# Mutations in a minibinder designed against an Spx/MgsR family regulator

The target was a transcriptional regulator of the Spx/MgsR family, from Bacillota.

Target sequence: MLNIYEYPTCSTCRKAKKLLTENNIEATYYNVKEKTPTVDEFKKIIETFDLPLKKLFNTSGLVYKELGLKDKLATLSLDDALKLLHENGMLIKRPLAFDFKNDILLLGYKEEVWEKALL

Starting binder sequence: NPLIDEYKDIFLDAVEEGDSEAQYDVMYNMLNALFELNPDKITAKQLDDFLEDVEKSFNKFSNKEEFFKHHVAKFMRMVQ

Predicted complex (target, then binder):
């Protein structure tokens, strides 16, 4: 039910996986280099959680810098911005965890936030 | 190191914006990338312990550029 998009060698992703496994929380894990959310899934996240678009982006990463998104993101259509996330998994803020049935959205690992949402 | 220089630019932008969360995120992204580029030099646990020390030391530096330089130099000595 919980879907987690991660990059497995990332320390924050390892911390999140440890929390879930130690507490027997079931999740489906996706490596962002192999699979990313669809544009429609990203739209549902934004709409369901009233999430600012920029929050989905790894603004601290090299791909964000290389694409010049600091200056360009505000000029992109929603569809074009979400297509960039879908096509560039390292551009996605990670770990990205969501479960629409239980109204869960978690962006980046913060132990207290994840514990409150999942435990 | 051109990788470090690129992350430094991103870090200093986050400092200028007053975004403490982004400053932490840059350190995390950069040090994980450096860890991957220096395989078998340190363990994942040693990286995780280092990242914890980075987080705890954040408020001990009034000059954030010095914070960045300090931890980069310390990390590079660990992996060399």
């Amino acid at each position: 039910m919980l879907n987690i998009y991660e990059y497995p060698t990332c320390s924050t992703c390892r911390k999140a996986k440890k929390l879930l496994t130690e507490n027997n929380i079931e999740a489906t894990y996706y490596n962002v280099k192999e699979k990313t959310p669809t544009v429609d899934e990203f739209k549902k996240i934004i709409e369901t959680f009233d999430l600012p678009l920029k929050k989905l982006f790894n603004t601290s990463g090299l791909v964000y810098k290389e694409l010049g998104l600091k200056d360009k993101l505000a000029t992109l259509s929603l569809d074009d911005a979400l297509k960039l996330l879908h096509e560039n998994g390292m551009l996605i803020k990670r770990p990205l965890a969501f479960d629409f049935k239980n109204d869960i959205l978690l962006l980046g690992y913060k132990e207290e936030v994840w514990e409150k949402a999942l435990l | 190191n051109p990788l470090i220089d690129e992350y430094k630019d991103i870090f200093l932008d986050a400092v200028e914006e007053g975004d403490s969360e982004a400053q932490y995120d840059v350190m995390y992204n950069m040090l994980n990338a450096l860890f991957e580029l220096n395989p078998d030099k340190i363990t994942a646990k040693q990286l995780d312990d280092f990242l914890e020390d980075v987080e705890k030391s954040f408020n001990k530096f009034s000059n954030k550029e010095e914070f960045f330089k300090h931890h980069v130099a310390k990390f590079m000595r660990m992996v060399q």

Every structure and every effect on binding described here was computed, and none was measured.

Mutant 1. The mutations I10->Y and N29->F put aromatic rings on the binder's first and second helices. I10 had rested against target S60 and K65, and N29 had formed hydrogen bonds to target N58 and R94. The prediction for the pair was that binding went down, so the starting binder remained the best design so far. No reliable bound arrangement emerged. Phenylalanine cannot replace an amide's hydrogen bonds, and tyrosine may have been too bulky, so either mutation could have been responsible.

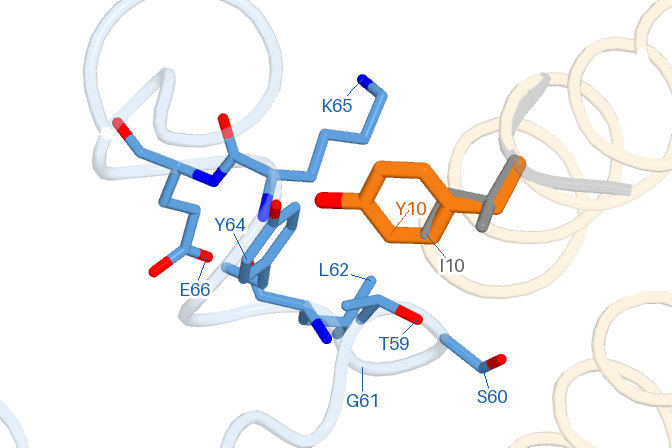
I10->Y, laid onto the earlier design's pose near target S60, L62 and K65, with the old side chain gray, the new one orange and target residues blue. Only one of the repeated predictions is pictured each time, with dashes for its possible hydrogen bonds; only those that persist from model to model count as bonds in the text.

Mutant 2. I10->H changed the same isoleucine, while D25->Q replaced a second-helix aspartate that had formed a salt bridge with target K93. Set against the best design so far, this mutant was a weaker predicted binder and was dropped. Its placement on the target was uncertain. Glutamine lacks the charge that complements lysine, and histidine is flatter and more polar than isoleucine, so both losses were plausible causes.

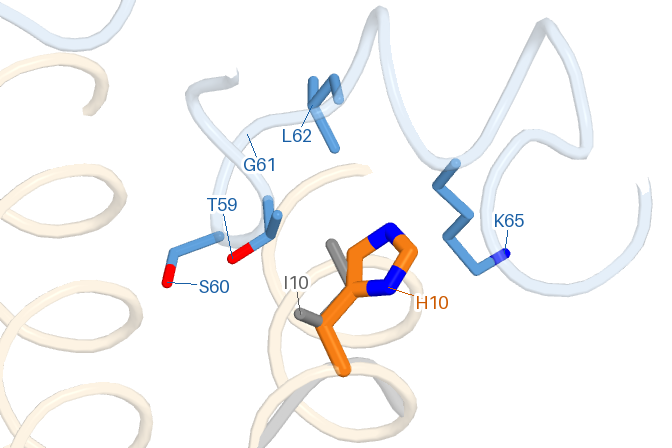
I10->H, laid onto the earlier design's pose beside target S60, L62 and K65.

Mutant 3. D48->Y altered the binder's third helix, where the aspartate had paired with target R14. Bearing this mutation, the binder was expected to hold the target less strongly, and D48 stayed. The complex could not be modelled with confidence. With only one residue changed, the likely explanation was the loss of a negative charge beside the arginine, although the ring's bulk may also have mattered.

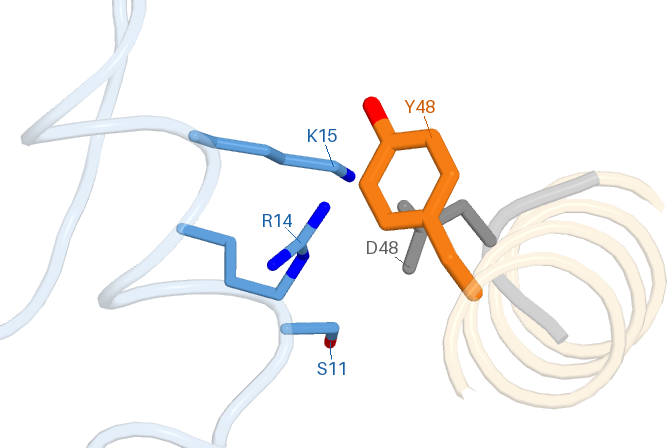
D48->Y with target S11, R14 and K15.

Mutant 4. E36->Y and L47->Y came together. On the second helix, E36 had lain against target Y7 and hydrogen-bonded to target T9, while L47, on the third, had only grazed target R14. Predicted binding by this mutant trailed that of the best design so far, and neither mutation was kept. There were no dependable new contacts to inspect. E36 had more interactions to lose, but either tyrosine might have crowded the interface.

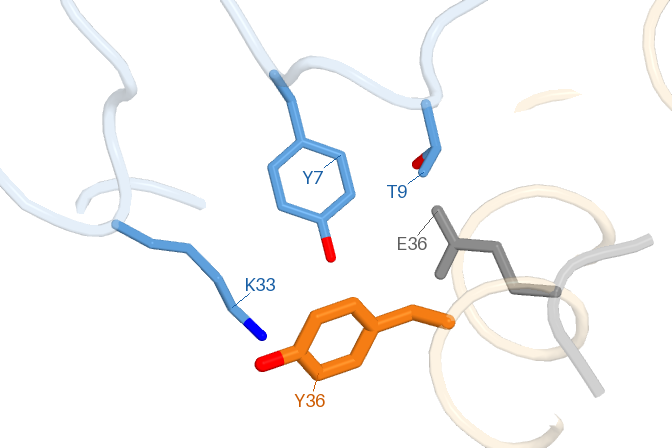
E36->Y near target Y7, T9 and K33.

Mutant 5. I10->K and N29->H replaced the isoleucine lying against target S60 and K65 and the asparagine bonded to target N58 and R94. The computed verdict was that binding fell, so both were discarded. The mutant found no convincing position on the target. A lysine at binder position 10 may have been repelled by target K65, and histidine may not have matched the hydrogen-bonding geometry of asparagine.

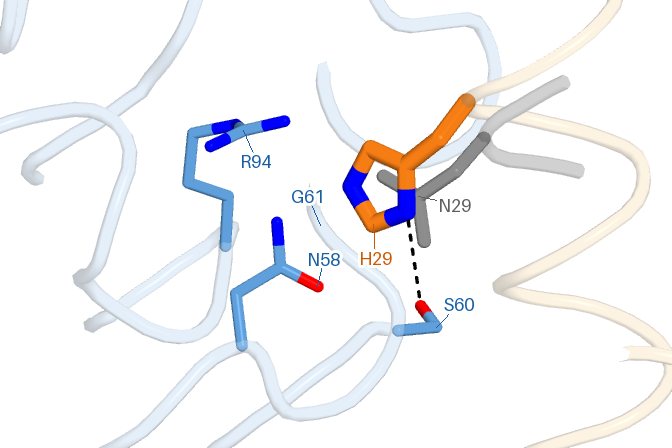
N29->H among target N58, S60, G61 and R94.

Mutant 6. Y7->I and Y28->D removed two binder tyrosines, which had leaned on target L62 and T12, respectively. Compared with the best design so far, the mutant was modelled as an equivalent binder, and it was not adopted. I7 only brushed target L62, and D28 hydrogen-bonded to target S11. Elsewhere, binder E6 met target K65, binder E21 gained a salt bridge to target K93, and binder N29 traded its bond to target N58 for one to S60. The new contacts may have offset the lost aromatic packing.

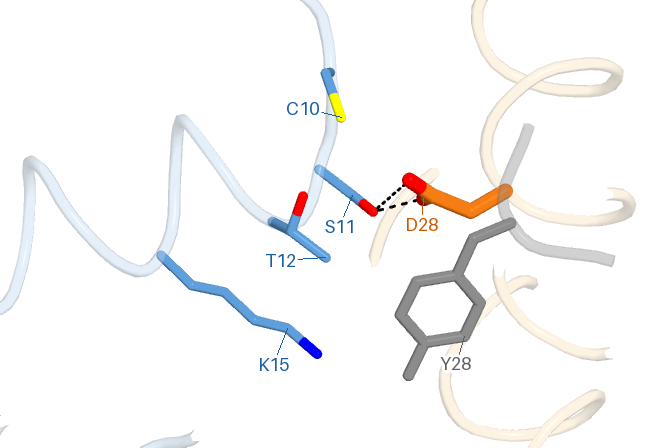
Y28->D beside target C10, S11, T12 and K15.

Mutant 7. I10->S and V26->H changed two nonpolar binder residues that had both sat against target S60, with I10 also reaching target K65. With these mutations, the binder was predicted to bind less strongly, and both were left behind. No trustworthy complex emerged. Serine may have been too small to fill the place of isoleucine, or histidine too large for the place of valine.

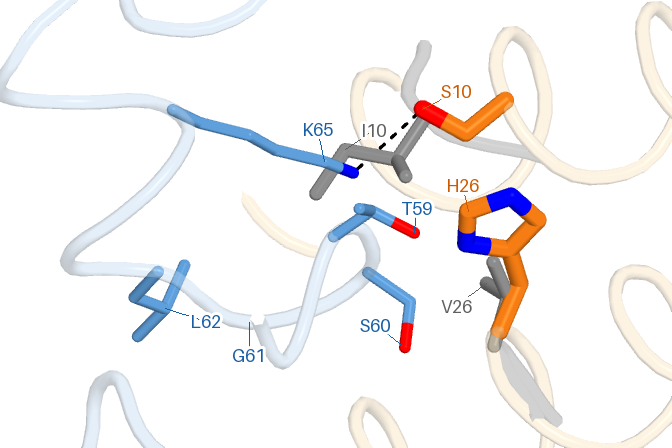
I10->S and V26->H around target S60, G61, L62 and K65.

Mutant 8. V26->T exchanged one methyl group for a hydroxyl on the valine that had contacted target S60. Computed binding by this mutant resembled that of the best design so far, which remained the starting binder. T26 touched target S60 only lightly, while binder I10 gained a contact with target L62 and binder L3 lost one. Threonine has nearly the shape of valine, which probably explained the tolerance.

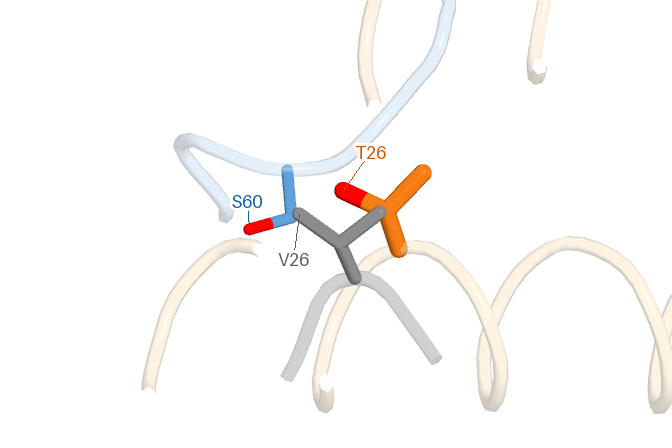
V26->T next to target S60.

Mutant 9. I10->Y was made alone, again replacing the side chain that had rested on target S60 and K65. The forecast was that binding declined, and I10 was retained. The bound position was again unresolved. This mutation was therefore enough to do harm without N29->F. Since mutants carrying histidine, lysine or serine here had also lost ground, the site seemed to prefer a medium-sized aliphatic residue, though only tyrosine was tested in isolation.

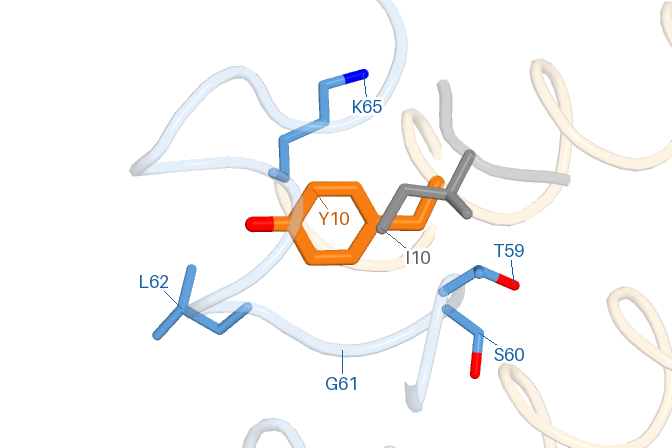
I10->Y with target T59, S60, G61, L62 and K65.

Mutant 10. N32->S and P39->Q both lay on the second helix. N32 had sat against target C10 and hydrogen-bonded to the backbone of target S11, whereas P39 had made no consistent contact. Set against the best design so far, this mutant was a stronger predicted binder, and both mutations were carried forward. S32 merely skimmed target T9, C10 and S11, Q39 found no regular partner, and binder L3 lost its packing against target L62. These contacts did not explain the gain. Replacing proline may have steadied the helix, but neither mutation could be credited alone.

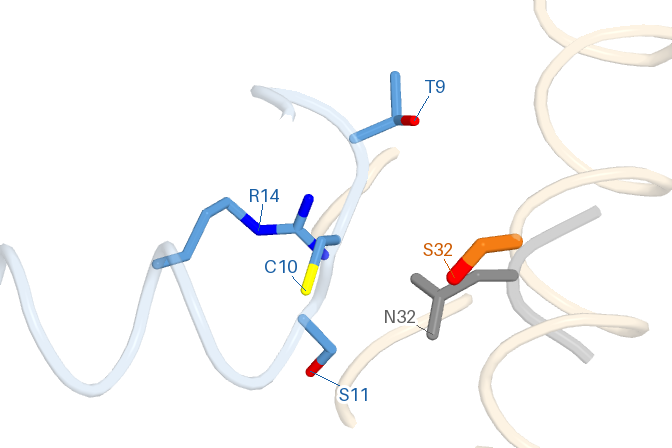
N32->S near target T9, C10, S11 and R14.

Mutant 11. V26->Y, made on this new background, replaced the valine facing target S60. Carrying the tyrosine, the binder was expected to bind far less strongly, and the mutation was rejected. It could not be placed reliably on the target. Together with the threonine and histidine mutants, this suggested that the space beside target S60 admitted a small branched side chain but no ring.

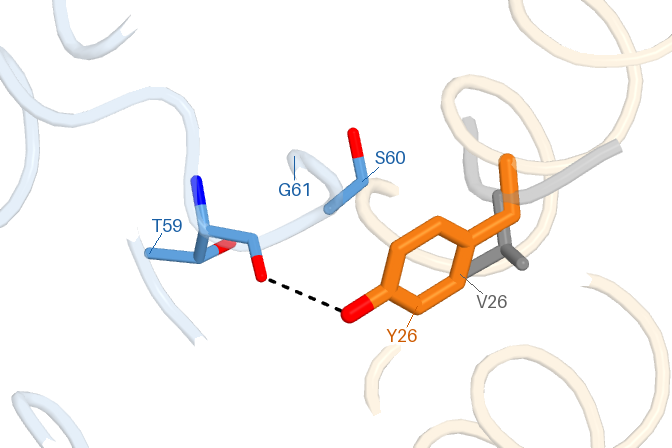
V26->Y beside target T59, S60 and G61.

Mutant 12. D9->Y and N29->Y replaced a first-helix aspartate in slight contact with target K65 and the asparagine that, in this design, hydrogen-bonded to target N58. Modelled binding fell far behind that of the best design so far, so neither was kept. No credible arrangement of the complex was found. All three mutants with a ring at binder position 29 had fared worse, hinting that a compact amide suited this polar patch, but each had carried a second mutation.

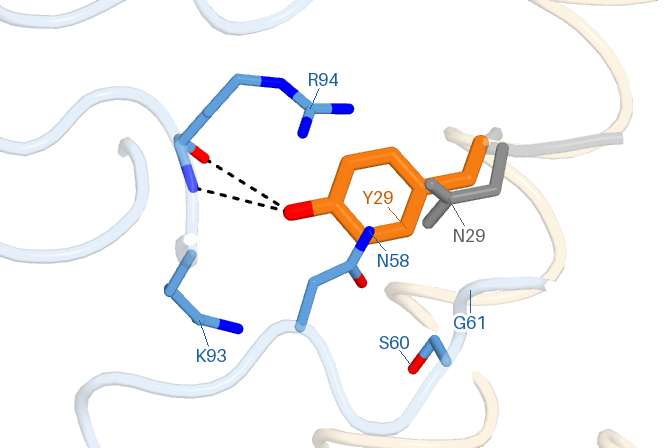
N29->Y among target N58, S60, K93 and R94.

Mutant 13. E6->G was combined with V26->T. On the first helix, E6 had by now formed a salt bridge with target K65, and V26 still lay against target S60. The prediction was that binding went up, and this mutant became the best design so far. G6 made only a glancing contact with target L62, as did T26 with target S60, so the contacts offered no clear reason. The earlier neutral result for V26->T pointed toward the glycine or the combination, although that test had used a different background.

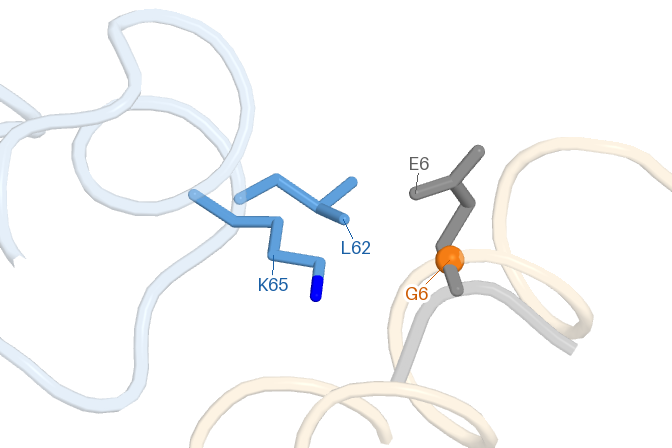
E6->G near target L62 and K65.

Mutant 14. S32->W put the largest side chain where serine had lightly touched target T9, C10 and S11. Relative to the best design so far, the mutant was a far weaker binder in the prediction and was set aside. Its contacts could not be established. The indole ring probably had no room against this stretch of the target and may have held the second helix away.

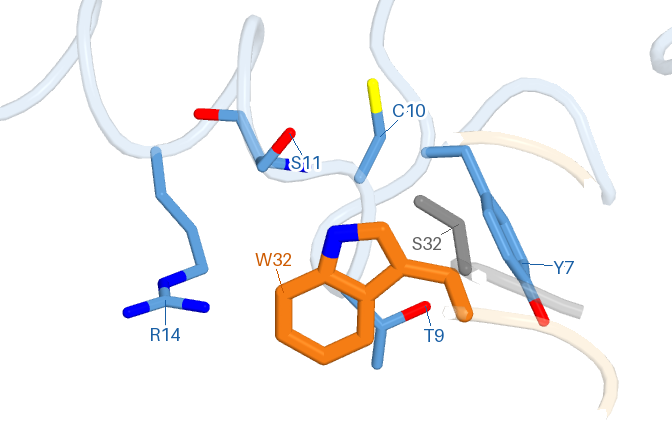
S32->W with target Y7, T9, C10, S11 and R14.

Mutant 15. A33->Y changed a second-helix residue with no lasting target contact, and D48->P changed one that had a hydrogen bond to target S11 and a salt bridge to target R14. Bearing both, the binder was computed to bind much less strongly, and neither went forward. The docking was uncertain. As in mutant 3, the acid facing the arginine was gone. Proline may also have distorted the third helix, and a contribution from the tyrosine could not be excluded.

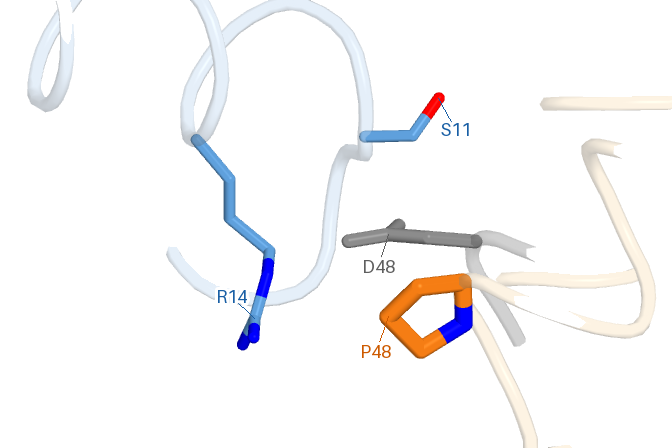
D48->P beside target S11 and R14.

Mutant 16. S32->D placed a carboxylate where serine had just reached target T9, C10 and S11. Predicted binding by this mutant far surpassed that of the best design so far, and the mutation was kept. D32 nestled against target C10 and S11 and hydrogen-bonded to both the backbone and the side chain of S11. Binder Y28 gained a hydrogen bond to target K15, while binder E36 lost its contacts with target Y7, and binder A44 its packing against target R14. Target S11 lay at the start of a helix, where free backbone NH groups and a partial positive charge commonly attract anions. A short acid probably exploited that setting in a way serine and tryptophan could not.

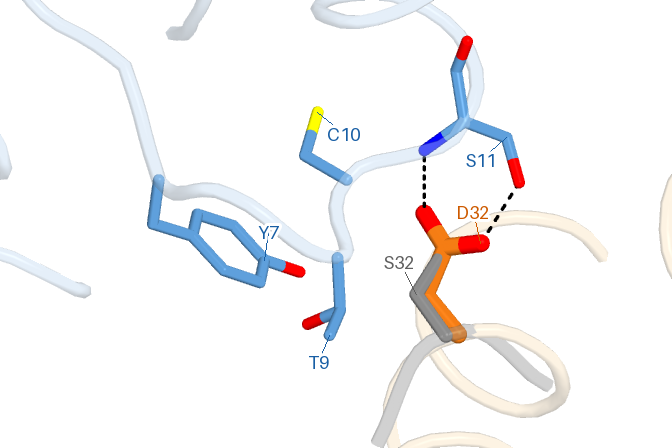
S32->D with target Y7, T9, C10 and S11.

Mutant 17. D9->E and E17->Q altered two acids on the first helix. D9 now lay against target K65 and formed a salt bridge with it, and E17 paired with target K70. The computed call was that binding stayed flat, so neither mutation was adopted. E9 preserved both interactions with target K65. Q17 had no stable partner, but binder D13 took up a salt bridge with target K70, which probably compensated.

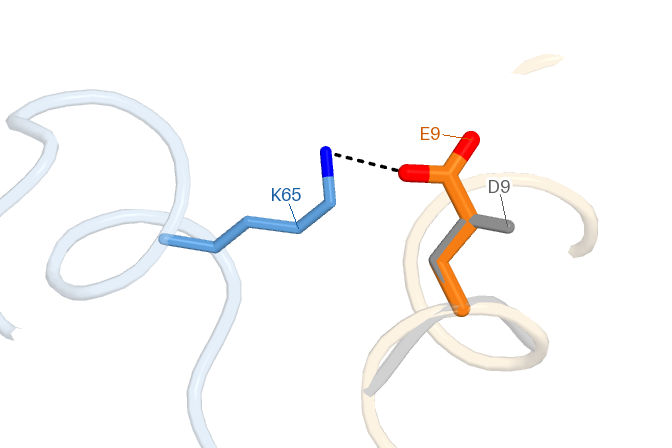
D9->E next to target K65.

Mutant 18. L3->I changed a leucine near the binder's N terminus that had been in marginal contact with target L62. Set against the best design so far, the mutant was an equivalent predicted binder, and L3 remained. I3 touched target L62 just as faintly, so the branching of this peripheral side chain seemed to matter little.

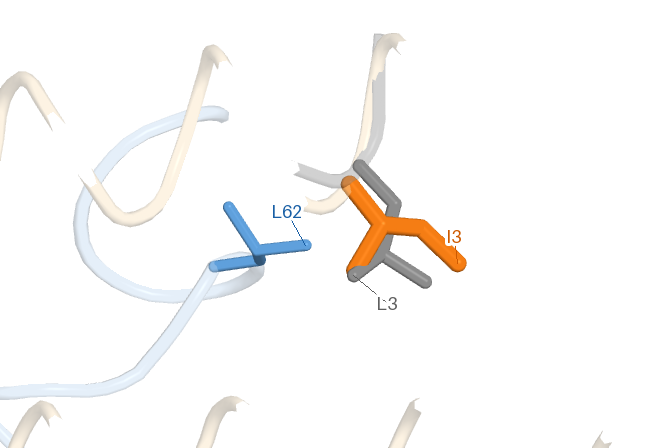
L3->I beside target L62.

The best design overall was mutant 16, which differed from the start by E6->G, V26->T, N32->D (by way of serine) and P39->Q. It was predicted to bind far better than the starting binder, and its interface was modelled with confidence.

Final binder sequence: NPLIDGYKDIFLDAVEEGDSEAQYDTMYNMLDALFELNQDKITAKQLDDFLEDVEKSFNKFSNKEEFFKHHVAKFMRMVQ

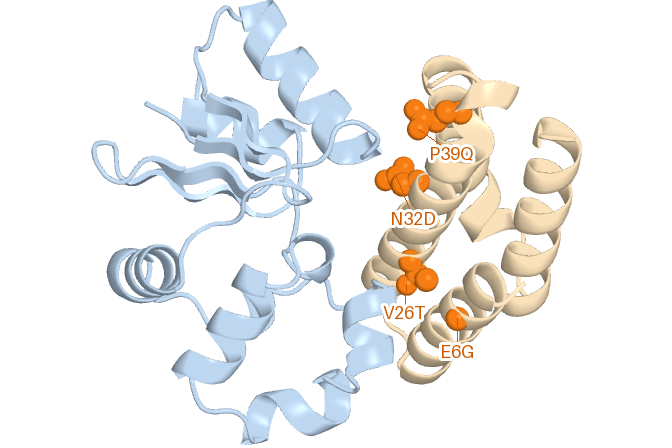
The whole final complex, with the target pale blue, the binder pale orange and the side chains that differ from the start as orange spheres.

The predictions most clearly favored a short acid at binder position 32, lying against target C10 and hydrogen-bonded to target S11. More broadly, they favored an acidic binder face opposite the target's basic residues: binder D9, E17, E21, D25, E36 and D48 paired with target K65, K70, K110, K93, K33 and R14, respectively. Among these, the acid at position 48 had the most direct support, while the one at 17 seemed dispensable when a neighbor could take over.

Along target residues 58 to 65, the favored binder had an aliphatic isoleucine at position 10, a small valine or threonine at 26, and an asparagine at 29 bonded to target N58 and R94. Binder Y7, Y28 and F35 added packing against target L62, T12 and T9, respectively, although the two tyrosines could be replaced together with little predicted effect. The predictions argued against large rings at binder positions 10, 26, 32 and 48. Less certainly, because those mutations came in pairs, they also argued against rings at 29 and 36, loss of the charge at 25, and proline at 48.